Tuning a minibinder against a DUF6628 family protein

A lone tyrosine sat in a loop of the target, a DUF6628 family protein from Novosphingobium, where it met both helices of a 63-residue minibinder. The site also offered largely nonpolar helical surfaces and a short strand that paired with a strand of the binder. All structures and outcomes here were computed, and experiments might show something different.

Target sequence: MDINEPNSMTHMLPHPAPSDQTTRMLLIAARRMAVHGLYDASAAMLMVQAFGIHFRKPLVLLRAFLMETSAAASGDIRIAPCCLPRMTLQEGSMMAAIAHAAARPDVAASHLTHLTGQDVPGALVTTAQALSVSLSECGRPVVLD

Starting binder: DKELKKLLKKAQKVAKKSNSYFIAKPSGEKLGPDGHIYVFKNKKISKLEKKYYRKLVKYFAKN

This is the structural model for those sequences.
Amino acid sequence: MDINEPNSMTHMLPHPAPSDQTTRMLLIAARRMAVHGLYDASAAMLMVQAFGIHFRKPLVLLRAFLMETSAAASGDIRIAPCCLPRMTLQEGSMMAAIAHAAARPDVAASHLTHLTGQDVPGALVTTAQALSVSLSECGRPVVLD
Amino acid sequence: DKELKKLLKKAQKVAKKSNSYFIAKPSGEKLGPDGHIYVFKNKKISKLEKKYYRKLVKYFAKN
Repeated sequence: MDINEPNSMTHMLPHPAPSDQTTRMLLIAARRMAVHGLYDASAAMLMVQAFGIHFRKPLVLLRAFLMETSAAASGDIRIAPCCLPRMTLQEGSMMAAIAHAAARPDVAASHLTHLTGQDVPGALVTTAQALSVSLSECGRPVVLD
Repeated sequence: DKELKKLLKKAQKVAKKSNSYFIAKPSGEKLGPDGHIYVFKNKKISKLEKKYYRKLVKYFAKN
């Protein structure tokens, strides 16, 4: 598969990565944690850069979110290379879930169902909500295009 | 603060002992010569991992 061919990239990566800088950094941190481990140092540094002095709460909640997501997964959750400027369908659902979880946990739950391939436990929804709130508390909510 | 430090230490210790750091594996799918797709696999989380991470979520939901 050639990533320079528009049709093949669109099939695997239907969504552009968010243009908002802190949202892009959150995506990259999540990608790194999924691939290199929840305690990846580069991912932690991205969270410091994105969320400042109060980075620890969103960092810990992102780890919890990814762990709960992995436990709830019934199908494949495809993760693109960390800096790729497009997202898989699942990455789009993940970002949408976090974006909506604080104000609309019902909408977030729908996105989490798409992400995991099954109805999700309340613990995953609660974790997404806590993460989403923590980002807003830093003044850096998820911003989708 | 004191409760948070305890929970963080326990969560990390359990994750290290269980080798539960990694949650994705190579899928075999490529995006050209240098790009790789990874997949989350359904991963059994130990009772202790689940316990401490869920306590952390509850702590942050209150504070």

Each candidate was made from, and compared with, the working design, meaning the best binder up to that point.

Candidate 1. The I23V+I45K variant was predicted to leave the binder less able to bind the target. Both loop isoleucines had covered mostly nonpolar surface, I23 on target A34, L66 and S70, and I45 on target M67 and A71. The variant had no reliable pose, and neither swap could be blamed alone.

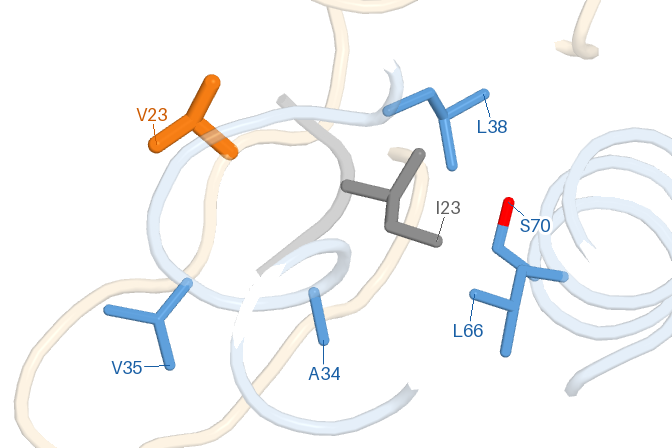
I23V near target A34, L66 and S70, with the old side chain gray, the new one orange and target residues blue. The close-ups each come from a single predicted structure, whose polar contacts are dashed; a bond that most other predictions lack is treated as absent in the text.

Candidate 2. With Y38V in place, predicted binding was weaker than for the working design. In the binder's strand, Y38 had rested on target V35 and shared a backbone hydrogen bond with target I79. Valine may have been too short to replace the ring, though no dependable pose confirmed this.

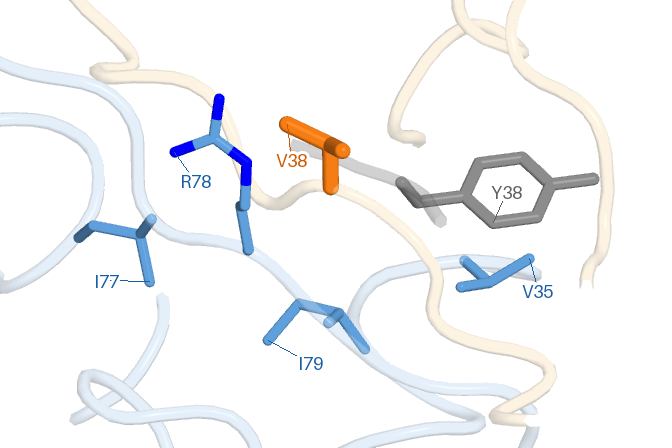
Y38V, laid onto the earlier pose, beside target V35 and I79.

Candidate 3. The I23F+N42S form was modelled to grip the target about as tightly, and was not kept. F23 only grazed target A34 and V35, but neighboring binder F22 picked up target A34 and L66, perhaps compensating. At loop position 42, serine hydrogen-bonded to the target backbone at S70 and A73, much as asparagine had at A71 and A73.

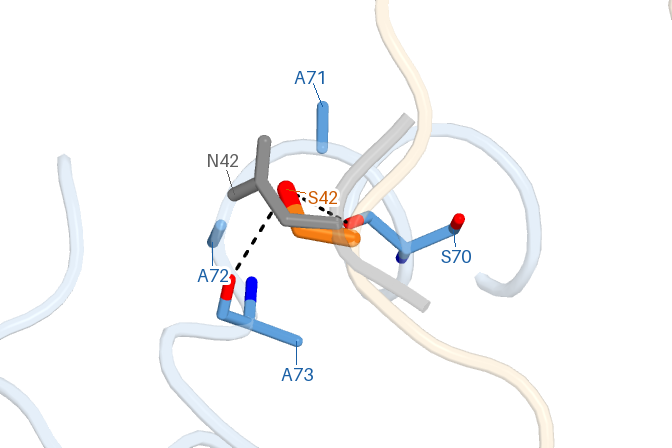
N42S beside target S70, A71 and A73.

Candidate 4. After G35V+F40Y, computed binding was reduced. Loop residue G35 had hardly reached target P81, whereas strand residue F40 had nestled among target A34, L66, T69, S70, I77 and I79. An added hydroxyl might suit that mostly nonpolar pocket poorly, but the swaps came together and the new pose was uncertain.

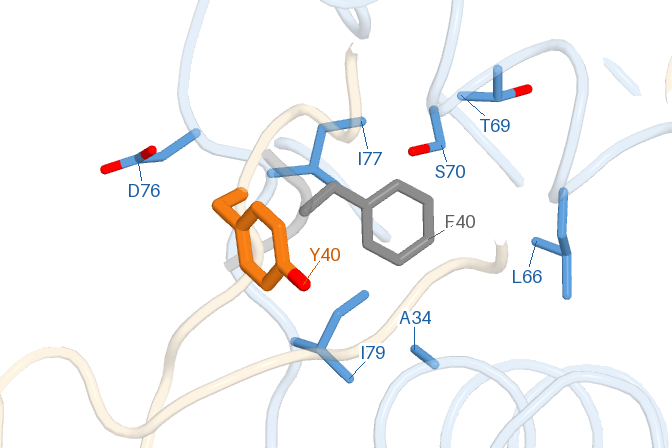
F40Y among target A34, L66, I77 and I79.

Candidate 5. Against the target, the F40E form was predicted to perform far worse than the working design, with no credible pose. This single swap isolated the phenylalanine's importance. Glutamate removed the ring and brought a charge to a hydrophobic pocket, where shedding its water would probably be costly.

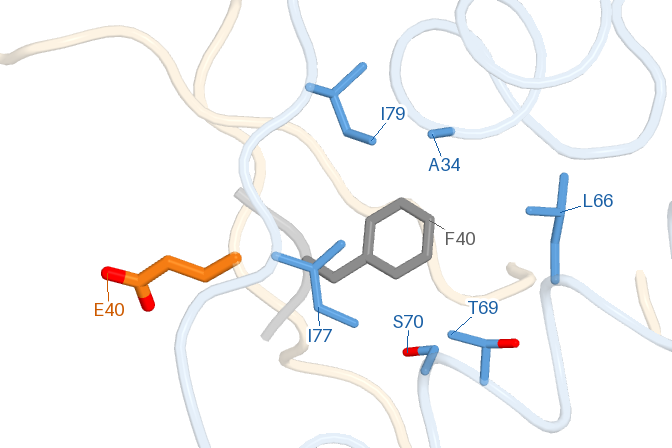
F40E, laid onto the earlier pose, among target L66, I77 and I79.

Candidate 6. Edited by F40Y+V57F, the binder was expected to bind far less strongly. Besides the altered pocket ring, a bulky side chain replaced the second helix's V57, which had lain against target T127. Crowding at either place was plausible, but the complex could not be modelled with confidence.

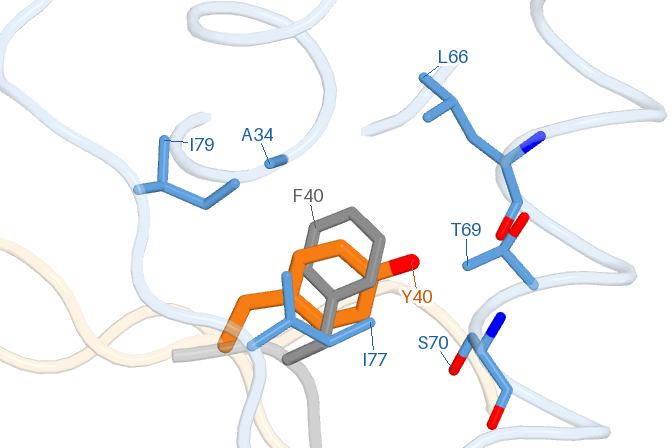
F40Y with target L66, T69, S70 and I77.

Candidate 7. The G32V+I45E variant was predicted to be far less able to bind, and its placement was unresolved. Binder G32 had only brushed target D2, but valine might have restricted a loop that relied on glycine's flexibility. Alternatively, glutamate may have matched target M67 and A71 poorly where isoleucine had fitted.

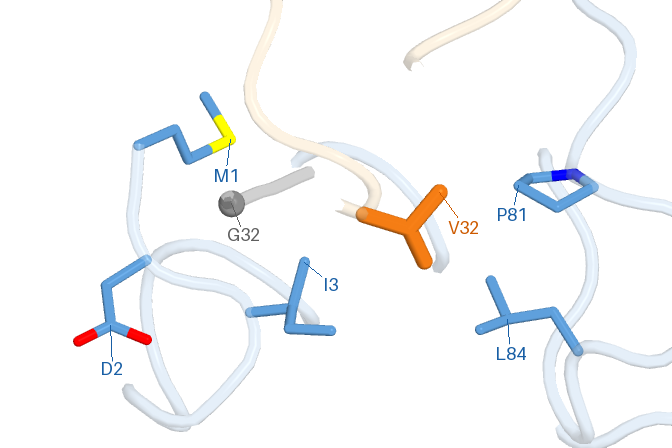
G32V, laid onto the earlier pose, near target M1, D2 and I3.

Candidate 8. With V57R in place, modelled binding was far weaker than for the working design. No trustworthy pose emerged, but the compact valine's seat against target T127 probably could not accommodate a long, charged arginine.

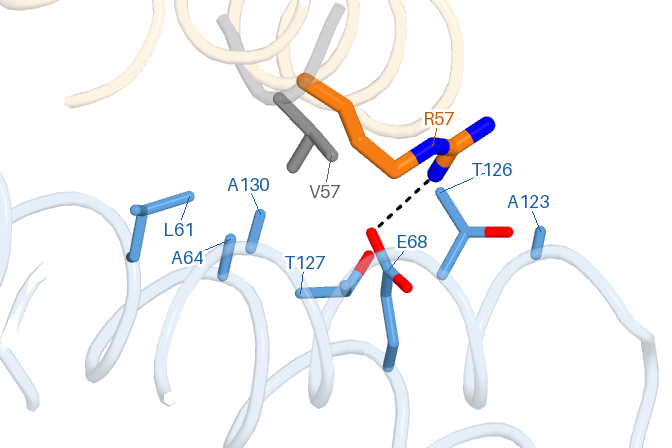
V57R near target L61, A64 and T127.

Candidate 9. The L8F+F40Y form was computed to grip far less tightly, without a settled pose. L8, in the first helix, had leaned on target V60. All three candidates carrying F40Y had now lost ground, which cast suspicion on the hydroxyl, although that swap was never made alone.

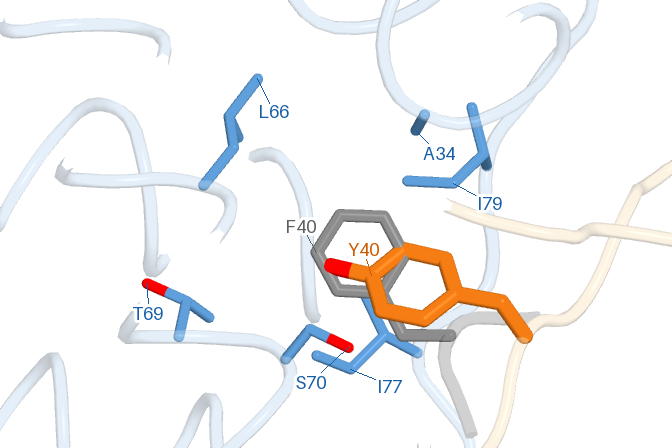
F40Y beside target A34, S70 and I79.

Candidate 10. Binding after R54I was predicted to fall. R54, in the second helix, had lightly touched target E68 and A123, while isoleucine found no lasting contact. Losing a positive charge near the acidic E68 may have mattered. The starting binder remained the working design.

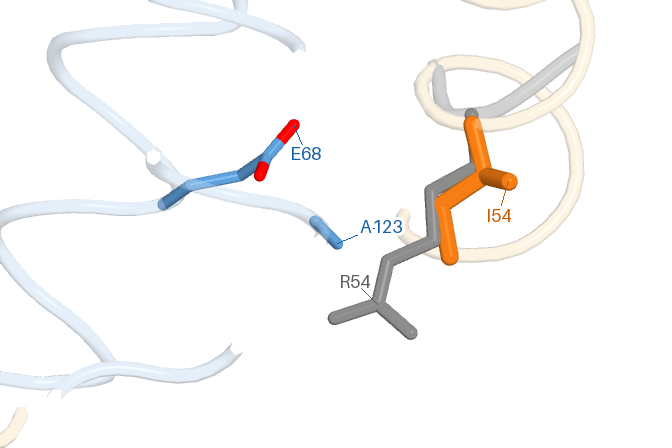
R54I near target E68 and A123.

Candidate 11. The K41R+K50L form performed better than the working design in the predictions, and replaced it. Loop residue R41 preserved the salt bridge to target D76, though a backbone hydrogen bond to target S70 went. In the second helix, K50 had lacked a steady partner, whereas L50 settled against target M67 and E68. This added packing was a plausible source of the gain, but the swaps were not separated.

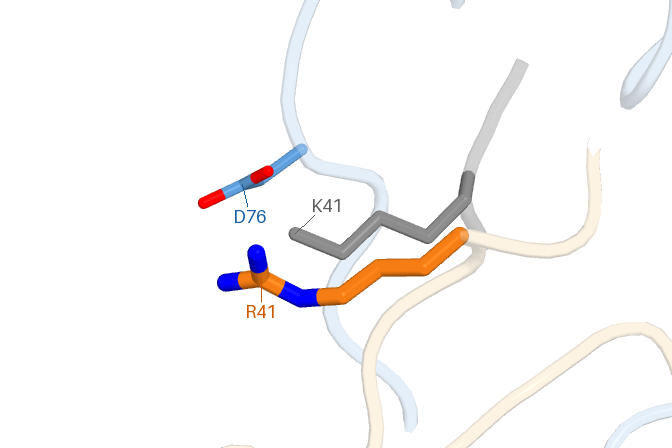
K41R beside target D76.

Candidate 12. Edited by K5E+A11L, the binder was expected to bind more strongly, and both first-helix swaps were carried forward. K5 had made no stable contact, but E5 formed a salt bridge with target R56. Position 11 skimmed target Y39 before and after, and binder L8 lost its packing against target V60. Charge pairing may have helped, though a contribution from leucine could not be excluded.

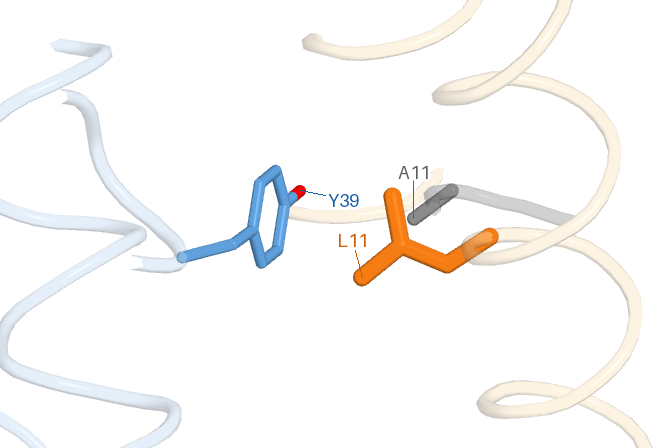
A11L beside target Y39.

Candidate 13. The Y53W variant was predicted to leave the binder less able to bind. In the second helix, tryptophan retained contact with target R63, A64 and M67 and added L38, but gave up tyrosine's hydrogen bond to target Y39. Despite some gains elsewhere, binder A15 and E49 also lost their contacts with Y39, suggesting that the larger ring disturbed its neighbors.

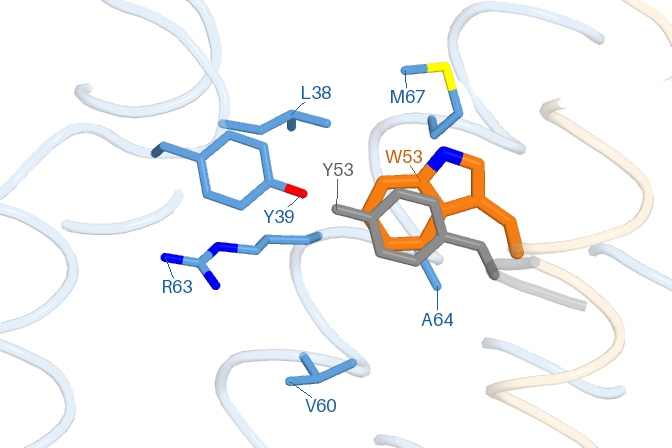
Y53W among target Y39, R63, A64 and M67.

Candidate 14. With E5M+L8Y in place, computed binding was about the same, so the working design stood. Methionine gave up the salt bridge to target R56, while Y8 lay against target R56 and V60, which leucine had scarcely reached. The loss and gain may have cancelled.

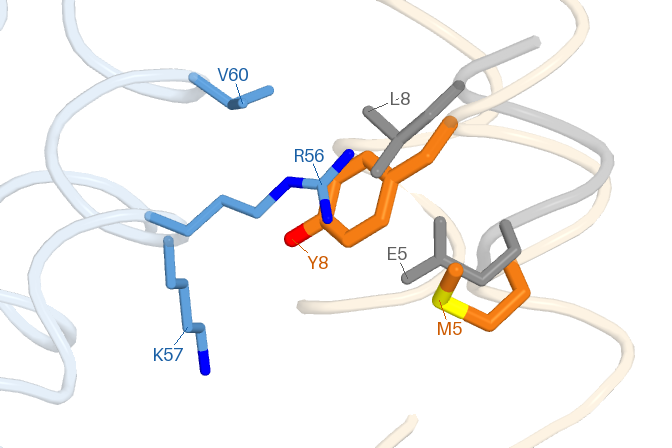
E5M+L8Y near target R56, K57 and V60.

Candidate 15. The G35K form was modelled to grip more tightly and became the working design. The loop lysine made only glancing contact with target P81 and L84, where glycine had grazed P81. Elsewhere, binder L8 gained packing against target R56, and binder I45 against target A71. The lysine's own contacts did not explain the improvement.

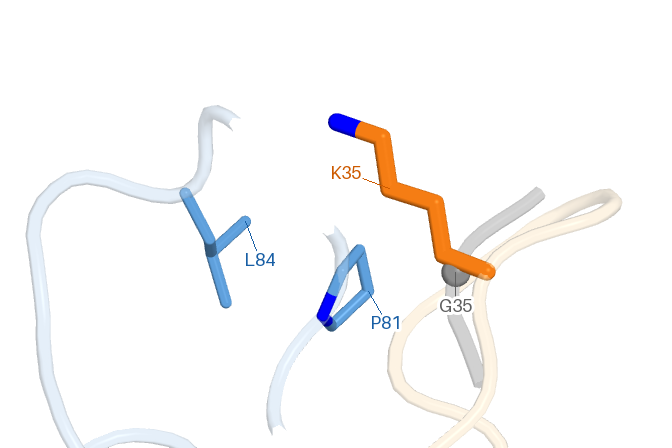
G35K near target P81 and L84.

Candidate 16. After N42A, predicted binding was essentially unchanged, and the swap was left behind. By now N42 only skirted target S70, A71 and A73, so alanine probably had little to lose. Other contacts shifted both ways: binder L31 gained target M9 and L84, while binder A24 lost its backbone hydrogen bond to target A34.

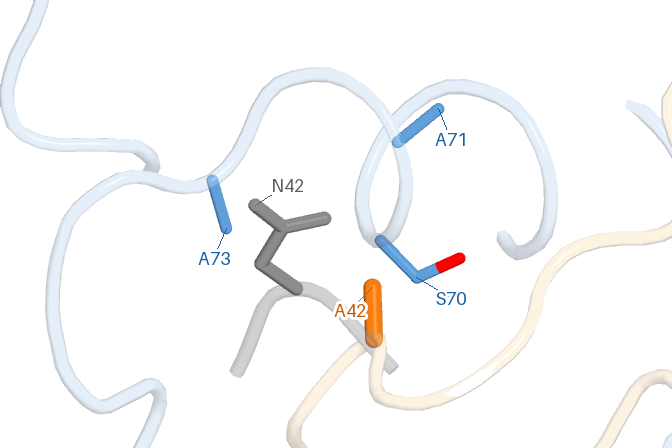
N42A beside target S70, A71 and A73.

Candidate 17. The Y53F form was computed to perform on a par with the working design, and was not adopted. Phenylalanine lost the hydrogen bond to target Y39 and traded target V60 for L38, but still covered R63, A64 and M67. Set beside the tryptophan result, this suggested that ring size mattered more than the hydroxyl.

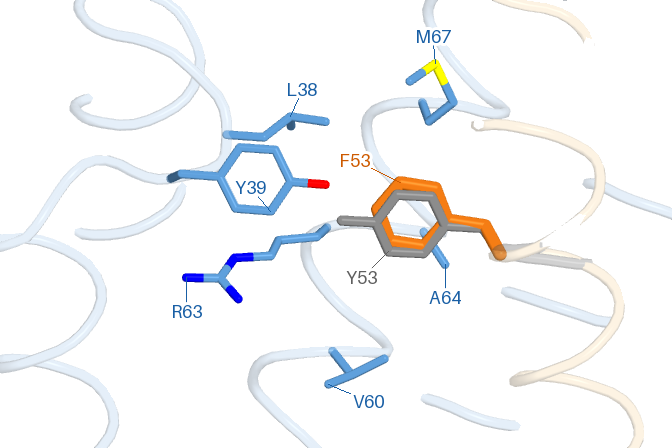
Y53F among target L38, Y39, R63 and M67.

Candidate 18. Edited by I23K+Y53F, the binder was expected to bind about as strongly, leaving the working design in place. F53 behaved as it had alone. I23 had by now shifted onto target V35 and H36, and lysine made only faint contact with target A34 and V35, so that packing seemed dispensable.

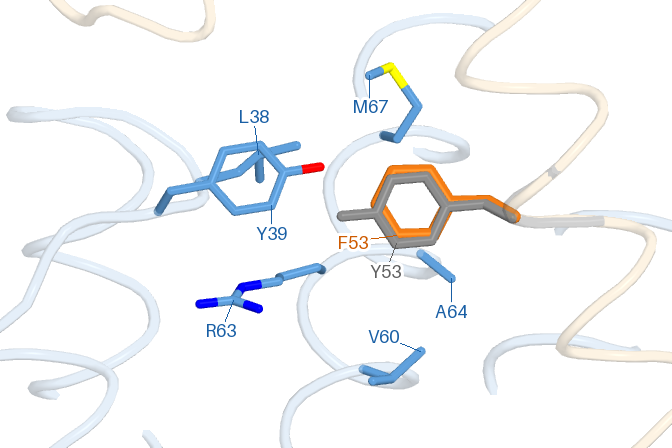
Y53F with target Y39, V60, A64 and M67.

Candidate 19. The F22V+N42A variant was predicted to be about as able to bind, and was not retained. Loop residue F22 had covered target A34, L66 and S70, while valine kept only S70, which binder A42 also met. The contacts did not reveal why losing the ring cost so little.

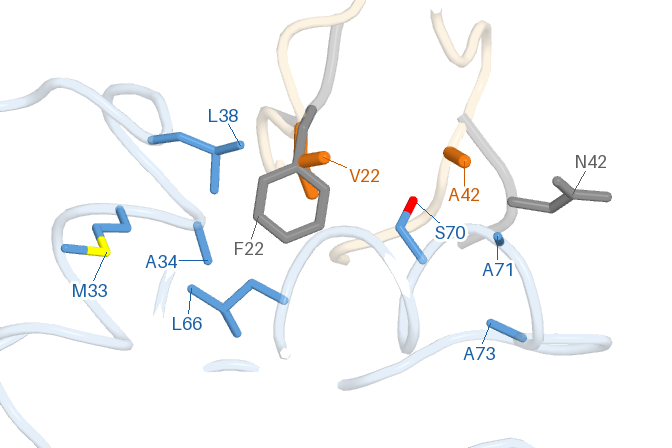
F22V+N42A near target A34, L66 and S70.

The best design overall was candidate 15, carrying K5E+A11L+G35K+K41R+K50L. It was predicted to bind far better than the starting binder, with a confidently modelled interface.

Final binder: DKELEKLLKKLQKVAKKSNSYFIAKPSGEKLGPDKHIYVFRNKKISKLELKYYRKLVKYFAKN

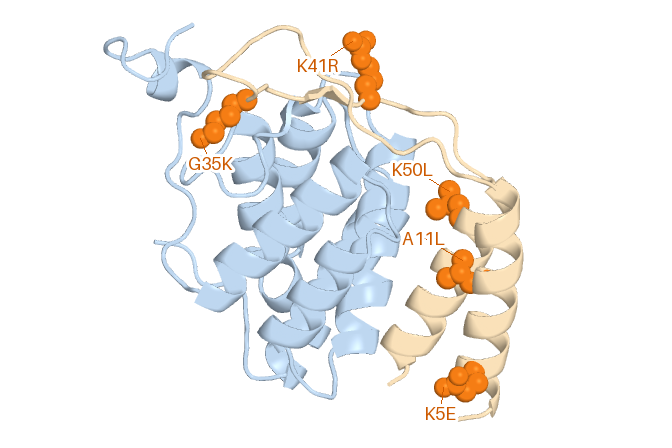
The final complex, with the target pale blue, the binder pale orange and side chains that differ from the start as orange spheres.

The predictions favored a binder anchored by its strand and second helix. The strand paired with target I77 and I79 and did best with phenylalanine at 40 and tyrosine at 38. Along the helix, they favored a tyrosine or phenylalanine at 53 against target R63, A64 and M67, an arginine at 54, which finally formed a salt bridge with target E68, and a compact valine at 57 against target T127.

Paired swaps gave less direct support for nonpolar side chains at binder 45 and 50 around target M67, and for complementary charges, with binder E5 facing target R56 and binder R41 facing target D76. Lysine was favored at binder 35 for unclear reasons, while 22, 23 and 42 tolerated several changes. The predictions argued against glutamate and probably tyrosine at 40, valine at 38, tryptophan at 53, isoleucine at 54 and arginine at 57.